# Side-chain replacements in a minibinder against an Xcc1710-like protein

Target, an Xcc1710-like domain-containing protein from Gammaproteobacteria: MKLHAEKGSGNYIQSATRDAVLISGTSYTLPVIVSVDRIITGWAPRPIADLKLDDFQMALDLAPEVILLGTGTLHRFASNRLVTTIMSRGVGFEVMANDAACRTYNVLAAEDRRVVAALLLGP

Starting design, an 84-residue minibinder: SRAVRELARRLREAGSAAAVRRVLEEYIDELLPPAAAAEARAFLRKWARTGDIGDLQKAMSIFARYYGSPYIVRREVNLRIQRQ

This is the structural model for those sequences.
């Protein structure tokens, strides 16, 4: 018997582990950018301390109200320069561990907000 | 949970950098464990000195560590602070 396809039409984040993110039934083992209608794999950034605006260009091209940077299993800080540069584009920028990012993304997406989650993997 | 919603509401209504800081400081000890509260307070003091929105974002991200973001940090709040 064939099971039903993915629920709904929009991407939702079911879980994140150190090594993978489960999005709408599919597991992704590389850093991923997620919106309700797009998934971009292999945004292959440098360590969080060295992330630059250009690393977020694909997320910015989705015209978000807010970008959620998921830092992996542990909360880490982004540089002040990155934060101020992204926010100068009129875009919210929030940084949190992946479990919080998943929950925040799902809430905002369910409220029809233009949210993009940019998720790193690892500790 | 009610305290987090009240914090988010007061942050949305705050009209100045001083008001944002005052609101965060009112909730810091109620919502954060002592070590995290000390860390967040240090960033708020740095923000008061520097005016760098990244320092405010760091303080707010410590709250997000425990409560997530949709209640505490909003694009609208950040844009209002940048204009101050």
């Amino acid at each position: 018997m064939k099971l039903h396809a993915e629920k709904g039409s929009g991407n939702y984040i079911q879980s994140a582990t150190r090594d993978a993110v489960l999005i709408s039934g599919t597991s992704y083992t590389l850093p991923v950018i997620v919106s309700v209608d797009r998934i971009i794999t292999g945004w292959a950034p440098r360590p969080i301390a060295d992330l630059k605006l250009d690393d977020f260009q694909m997320a910015l091209d989705l015209a978000p109200e807010v970008i959620l940077l998921g830092t992996g299993t542990l909360h880490r800080f982004a540089s002040n320069r990155l934060v101020t540069t992204i926010m100068s584009r009129g875009v919210g920028f929030e940084v949190m561990a992946n479990d919080a990012a998943c929950r925040t993304y799902n809430v905002l997406a369910a409220e029809d907000r233009r949210v993009v989650a940019a998720l790193l993997l690892g500790p | 949970s009610r305290a987090v919603r009240e914090l988010a509401r007061r942050l949305r209504e705050a009209g100045s950098a001083a008001a944002v800081r005052r609101v965060l400081e009112e909730y810091i000890d109620e919502l954060l464990p002592p070590a995290a509260a000390a860390e967040a307070r240090a960033f708020l003091r740095k923000w008061a000195r520097t005016g760098d929105i990244g320092d405010l974002q760091k303080a707010m991200s410590i709250f997000a560590r425990y409560y997530g973001s949709p209640y505490i940090v909003r694009r609208e709040v950040n844009l209002r602070i940048q204009r101050q």

The site combines a target loop bearing His75, Phe77 and Ala78, the helix that follows with Asn80, Val83, Thr84 and Met87, a strand carrying Glu94 and Met96, and a second helix around Thr104. In the starting design, the binder's helix 4 lies against the loop and adjoining helix, while helix 5 extends across the strand and second helix. All structures and binding effects described here are predicted, and none has been measured. Each mutant is built on, and compared with, the best design so far.

## Helices 4 and 5 across the site

D52R/A64M/N78V is predicted to make the binder bind much worse. Originally, Asp52 hydrogen-bonds to target Asn80, while Ala64 grazes target Ala100 and Asn78 grazes target Met87 and Glu94. The mutant cannot be placed reliably. Exchanging a short acid for a long base may disrupt the Asn80 contact, but the replacements cannot be judged separately.

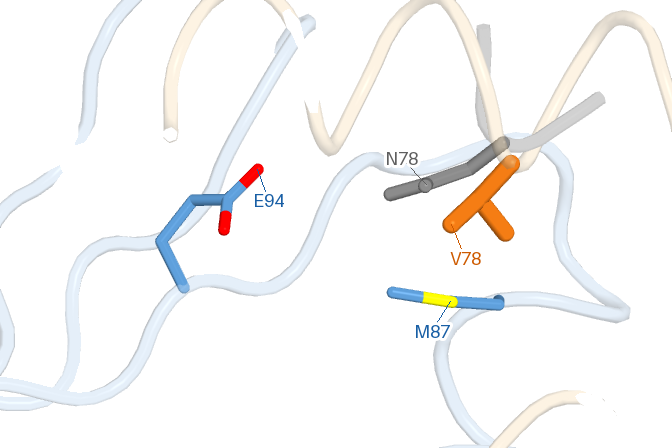
N78V near target Met87 and Glu94, with the mutant overlaid on the earlier pose; old side chains are gray, new ones orange and target residues blue. Dashes in these pictures mark polar contacts in a single prediction; some don't hold up in repeat predictions, and the text doesn't count them.

K58R pushes predicted binding sharply downward. Binder Lys58 rests against target Phe77 and hydrogen-bonds to target Asn80, whereas the arginine mutant has no dependable binding mode. The charge is conserved, which suggests that the broad guanidinium group fits poorly where lysine's slender tip is accommodated.

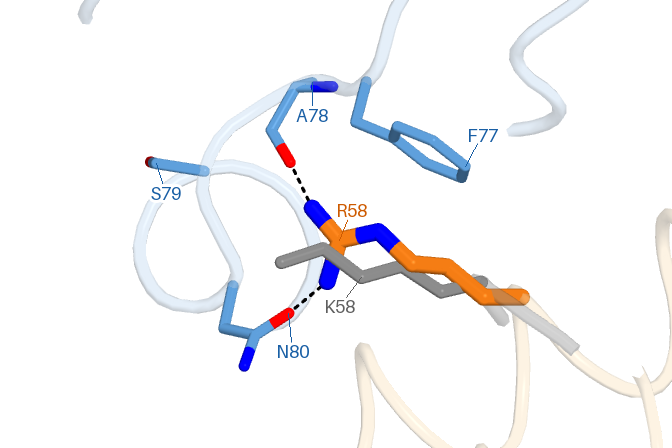
K58R beside target Phe77, Ala78, Ser79 and Asn80.

E26R/R74N/R75I is a predicted gain for binding, and the mutant becomes the best design so far. Binder Arg75 lay against target Glu65; isoleucine instead meets target Val66, Leu68 and Glu94, and its backbone hydrogen-bonds to Glu94. Asn74, which brushes Glu94, removes a positive charge close to target Arg113. Position 26 stays clear of the target.

Elsewhere, binder Tyr71 settles against target Met96 and Ala100, and Lys58 gains a hydrogen bond to the target's Ala78 backbone, while binder Pro70 and Val73 lose their contacts. Better nonpolar packing and reduced repulsion are both plausible contributors.

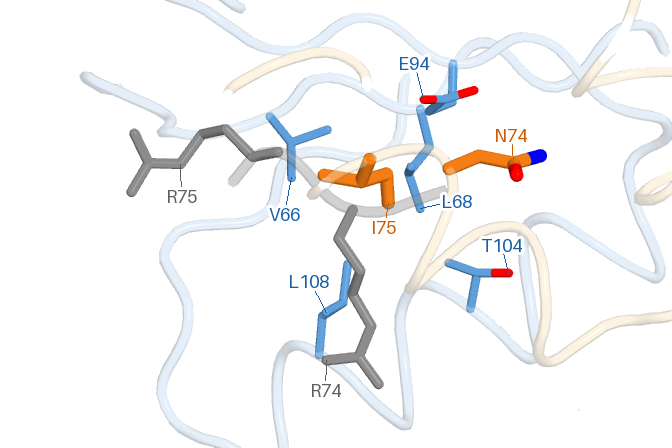
R75I and R74N near target Val66, Leu68 and Glu94, with the old binder overlaid on the new pose.

## Contacts around target Phe77 and Met87

For E39I/I53W/Q82I, the bottom line is much poorer predicted binding. Binder Glu39 only skims target Phe77, but Ile53 and Gln82 both touch target Met87, and Gln82 also hydrogen-bonds to its backbone. No reliable complex emerges. Tryptophan may be too bulky here, and isoleucine lacks glutamine's hydrogen-bonding side chain.

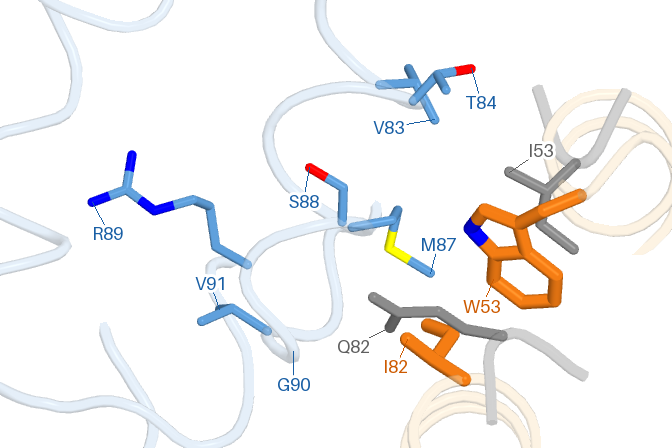
I53W and Q82I around target Val83, Thr84 and Met87.

K58R/N74R/L79G can be regarded as a major downgrade to predicted binding, and its placement is uncertain. Besides repeating the lysine replacement, it returns a positive charge to position 74 and removes the leucine that covers target Gly92. K58R was already damaging alone, so little can be inferred about the others.

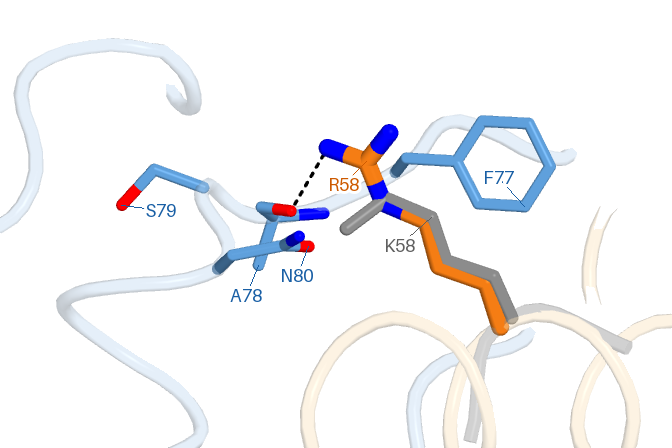
K58R with target Phe77, Ala78, Ser79 and Asn80.

S61N/A64T/E76D makes the binder bind far worse in the model. Ser61 hydrogen-bonds to target His75, whereas asparagine only brushes that residue and others nearby. Position 64 makes no stable contact either way, and Asp76 preserves the salt bridge from Glu76 to target Arg113. Binder Lys58, Ile62 and Arg65 lose interactions with target Ala78, Phe77 and His75, respectively, suggesting that helix 4 sits less snugly on the loop.

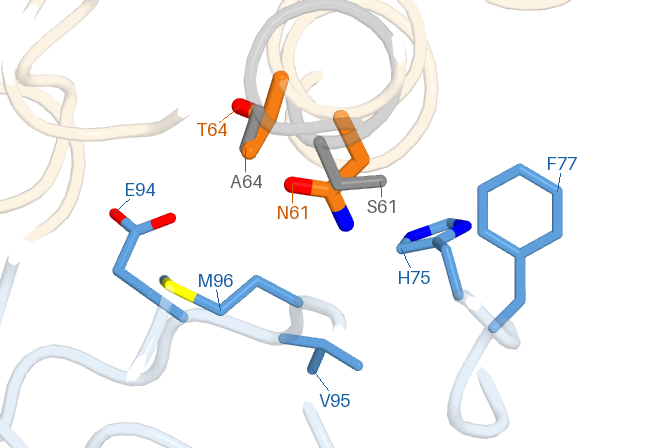
S61N and A64T near target His75, Phe77, Glu94 and Val95.

E39D/I62A/N74Q drives predicted binding steeply downward. Gln74 forms a hydrogen bond to target Glu94, which Asn74 only grazed, but the shortened side chains at 39 and 62 no longer reach target Phe77. The binder shifts, bringing its Arg12 to target Glu111 and Arg113, while its Phe43 leaves Phe77 and its Asp52 loses contacts with target Asn80 and Thr84. Loss of nonpolar cover around Phe77 probably outweighs the new polar contacts.

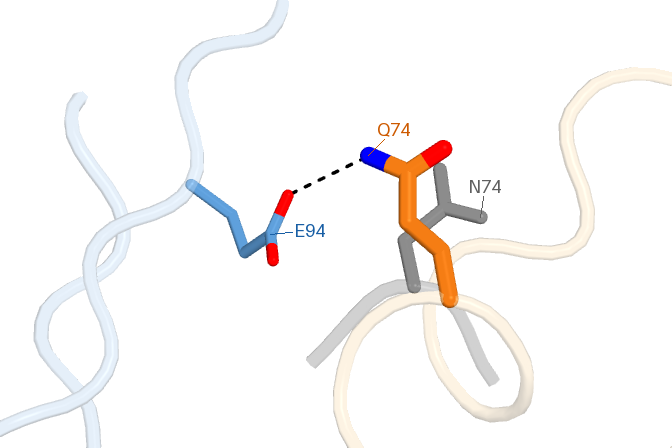
N74Q beside target Glu94.

K58N is a predicted loss for binding, though a smaller one than K58R. Asparagine retains the contacts with target Phe77 and Asn80 but misses the Ala78 backbone. Binder Leu79 and Gln82 also lose interactions, with target Gly92 and the Met87 backbone. Lysine's reach or charge appears to matter.

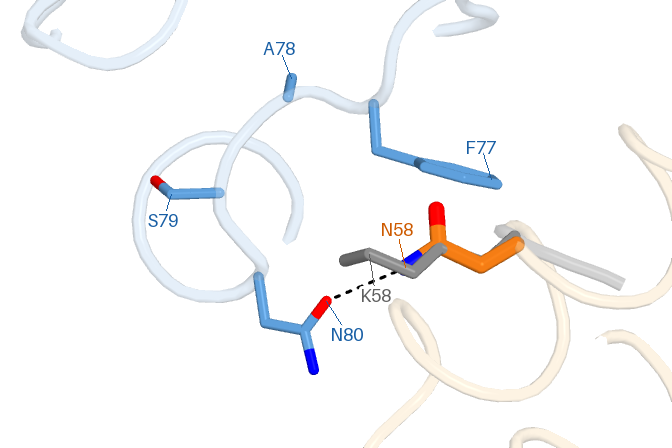
K58N next to target Phe77, Ala78 and Asn80.

The result for N78L is improved predicted binding, and this mutant is carried forward. Binder Asn78 hydrogen-bonds to target Glu94, while leucine lies against target Met87. An exposed hydrogen bond competes with water and often contributes little, so exchanging it for nonpolar contact with methionine plausibly explains the gain.

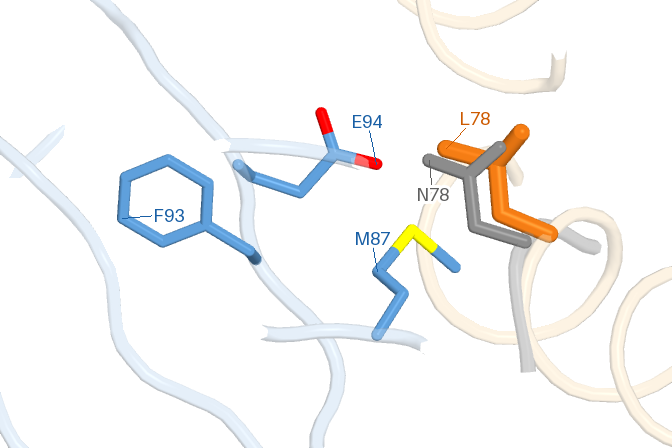
N78L among target Met87, Phe93 and Glu94.

## Helix 4 and its neighboring contacts

S61P/R65K/Y71W amounts to a severe downgrade in predicted binding, with no credible docking arrangement. Beforehand, Ser61 lightly touches the target loop, Arg65 hydrogen-bonds to target His75, and Tyr71 covers target Met96 and Ala100. Proline may distort helix 4, although the altered tip at 65 or larger ring at 71 could also be responsible.

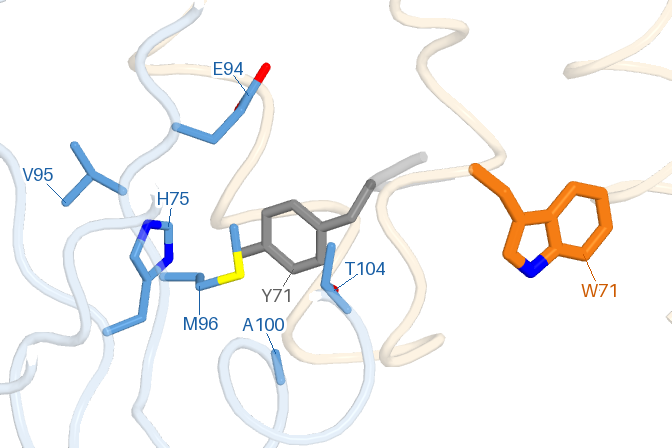
Y71W near target Met96, Ala100 and Thr104, with the mutant overlaid on the earlier pose.

With I53N, the binder is expected to bind worse. Ile53 sits against target Thr84, which asparagine scarcely reaches. Binder Asp52 also loses its hydrogen bond to Thr84, Lys58 its bond to target Ala78, and Tyr71 its contact with target Ala100. A nonpolar side chain here seems to help seat the wider interface.

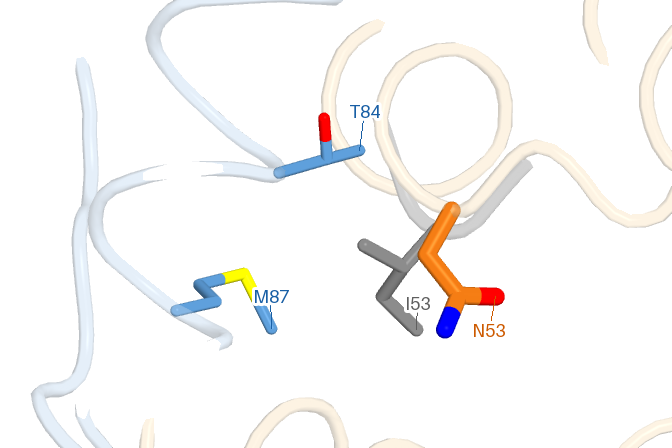
I53N beside target Thr84 and Met87.

Q57E/R65K/Q82E sends predicted binding far downward and leaves the complex poorly defined. Gln57 touches target Val83 and hydrogen-bonds to the target's Phe93 backbone, while Gln82 contacts target Met87. Glutamate cannot donate a side-chain hydrogen bond and is costly to bury in such surroundings. The bond from Arg65 to target His75 is also at risk, so the cause is unresolved.

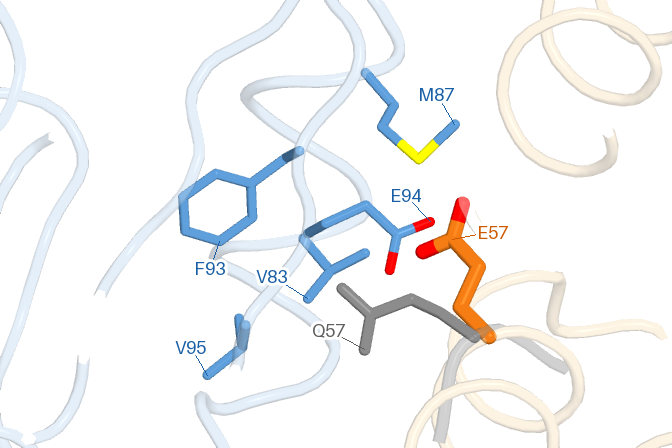
Q57E near target Val83, Met87 and Phe93, with the mutant overlaid on the earlier pose.

D55E/K58L/R65H is a large predicted loss for binding. The original residues all hydrogen-bond to the target: Asp55 to Asn80, Lys58 to Asn80 and Ala78, and Arg65 to His75. The mutant cannot be positioned with confidence. Leucine has no polar tip and the other replacements change reach, which probably disrupts this network.

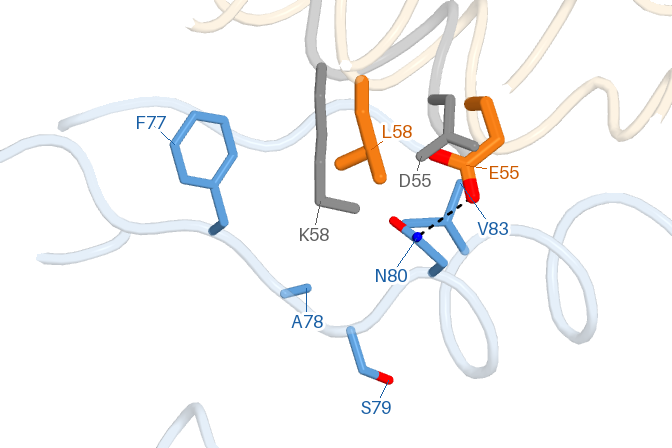
K58L and D55E around target Phe77, Ala78 and Asn80.

## The ends of helix 5

For G68D, the model returns much poorer binding and no trustworthy placement. Binder Gly68, at the start of helix 5, has no persistent target contact, so lost contacts do not explain the result. Glycine may permit a local backbone shape that aspartate disfavors in this sequence.

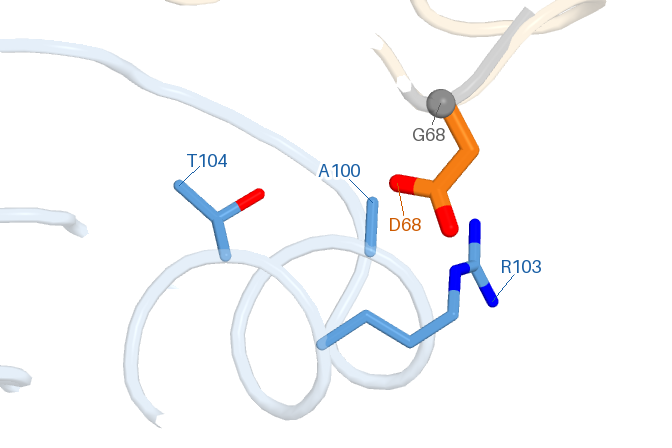
G68D near target Ala100, Arg103 and Thr104, with the mutant overlaid on the earlier pose.

S1R/G68D/P70L is an upgrade to predicted binding and becomes the best design so far. Asp68 now forms a salt bridge with target Arg103, while positions 1 and 70 make no lasting target contact before or after. Binder Ile72 gains contact with target Thr104, Arg65 lies closer against target His75, and Asn74 hydrogen-bonds to target Glu94. Because G68D alone was harmful, its companions evidently matter; removing the proline may let helix 5 adjust.

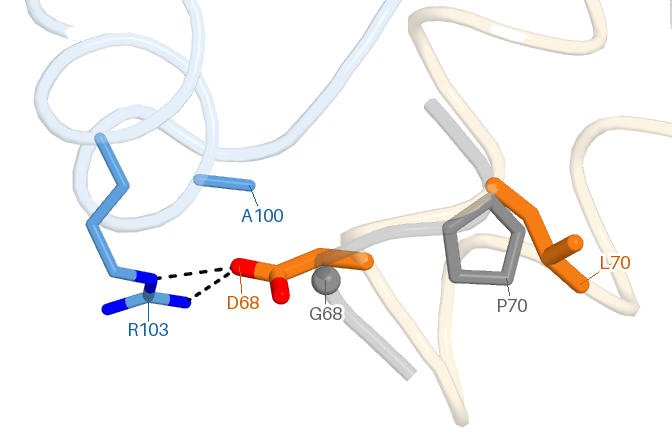
G68D and P70L with target Ala100 and Arg103.

R83N leaves predicted binding about the same, and is not retained. Binder Arg83 only skims target Gly90, and asparagine makes no stable contact, consistent with a peripheral position. Binder Asn74 loses its bond to target Glu94, and Leu78 and Leu79 leave target Met87, without evident cost.

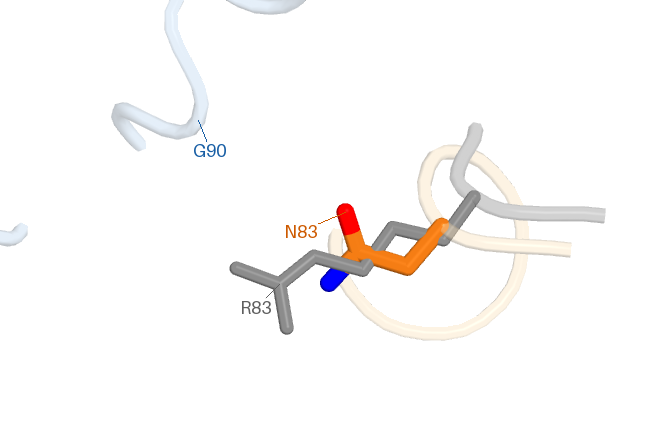
R83N near target Gly90.

D68G moves predicted binding essentially nowhere, so Asp68 stays. The salt bridge to target Arg103 disappears, as do the Asn74 bond to target Glu94 and the Leu78 contact with target Met87. The bridge therefore seems dispensable, and the earlier gain more likely stems from S1R, P70L or both. Leu78's benefit may likewise involve more than its Met87 contact.

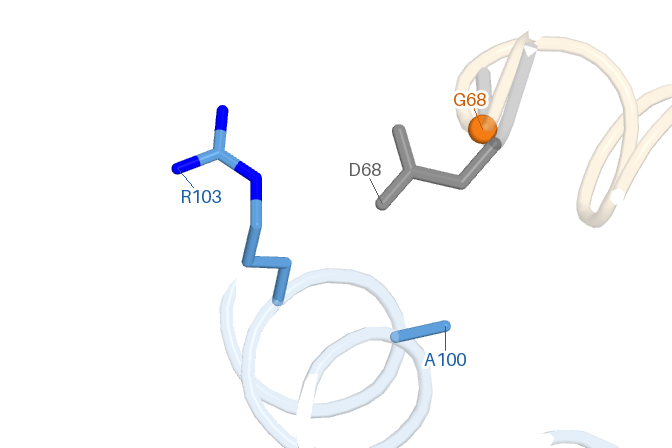
D68G beside target Ala100 and Arg103.

## The resulting interface

The overall best design carries S1R/E26R/G68D/P70L/R74N/R75I/N78L. It has a confidently modelled interface and is predicted to bind far better than the starting design.

Its sequence is: RRAVRELARRLREAGSAAAVRRVLERYIDELLPPAAAAEARAFLRKWARTGDIGDLQKAMSIFARYYDSLYIVNIEVLLRIQRQ

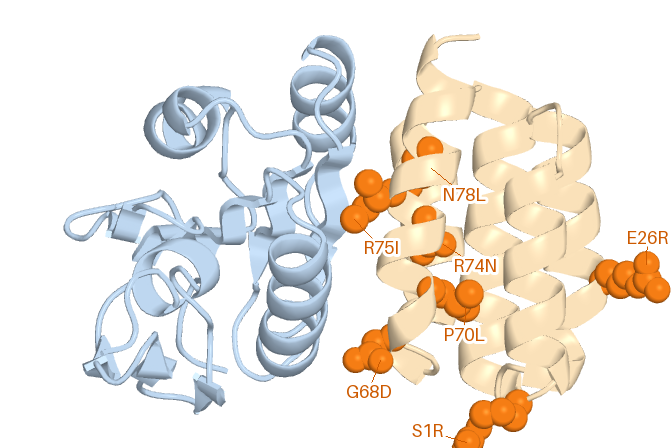
The whole final complex, with the target pale blue, the binder pale orange and side chains differing from the start as orange spheres.

The predictions favor a binder that preserves helix 4 and its surroundings. Lysine is preferred at 58, where it spans target Phe77, Ala78 and Asn80, and isoleucine at 53, against target Thr84. Evidence from combined replacements also supports keeping nonpolar Phe43 and Ile62 around target Phe77, and hydrogen-bonding Asp52, Asp55, Gln57 and Arg65 facing target Asn80, Phe93 and His75.

Along helix 5, the predictions favor hydrophobic side chains: Tyr71 against target Met96 and Ala100, Ile72 against target Thr104, Val107 and Leu108, Ile75 against target Val66, and leucines at 78 and 79 near target Met87. A neutral amide appears to suit position 74. Position 83 and the salt bridge from 68 matter little.

The predictions disfavor arginine or asparagine at 58, asparagine at 53, and aspartate at 68 without the accompanying S1R/P70L. Shrinking Ile62, placing proline within helix 4, or putting acids at 57 and 82 also looks unfavorable, although these were examined only alongside other replacements.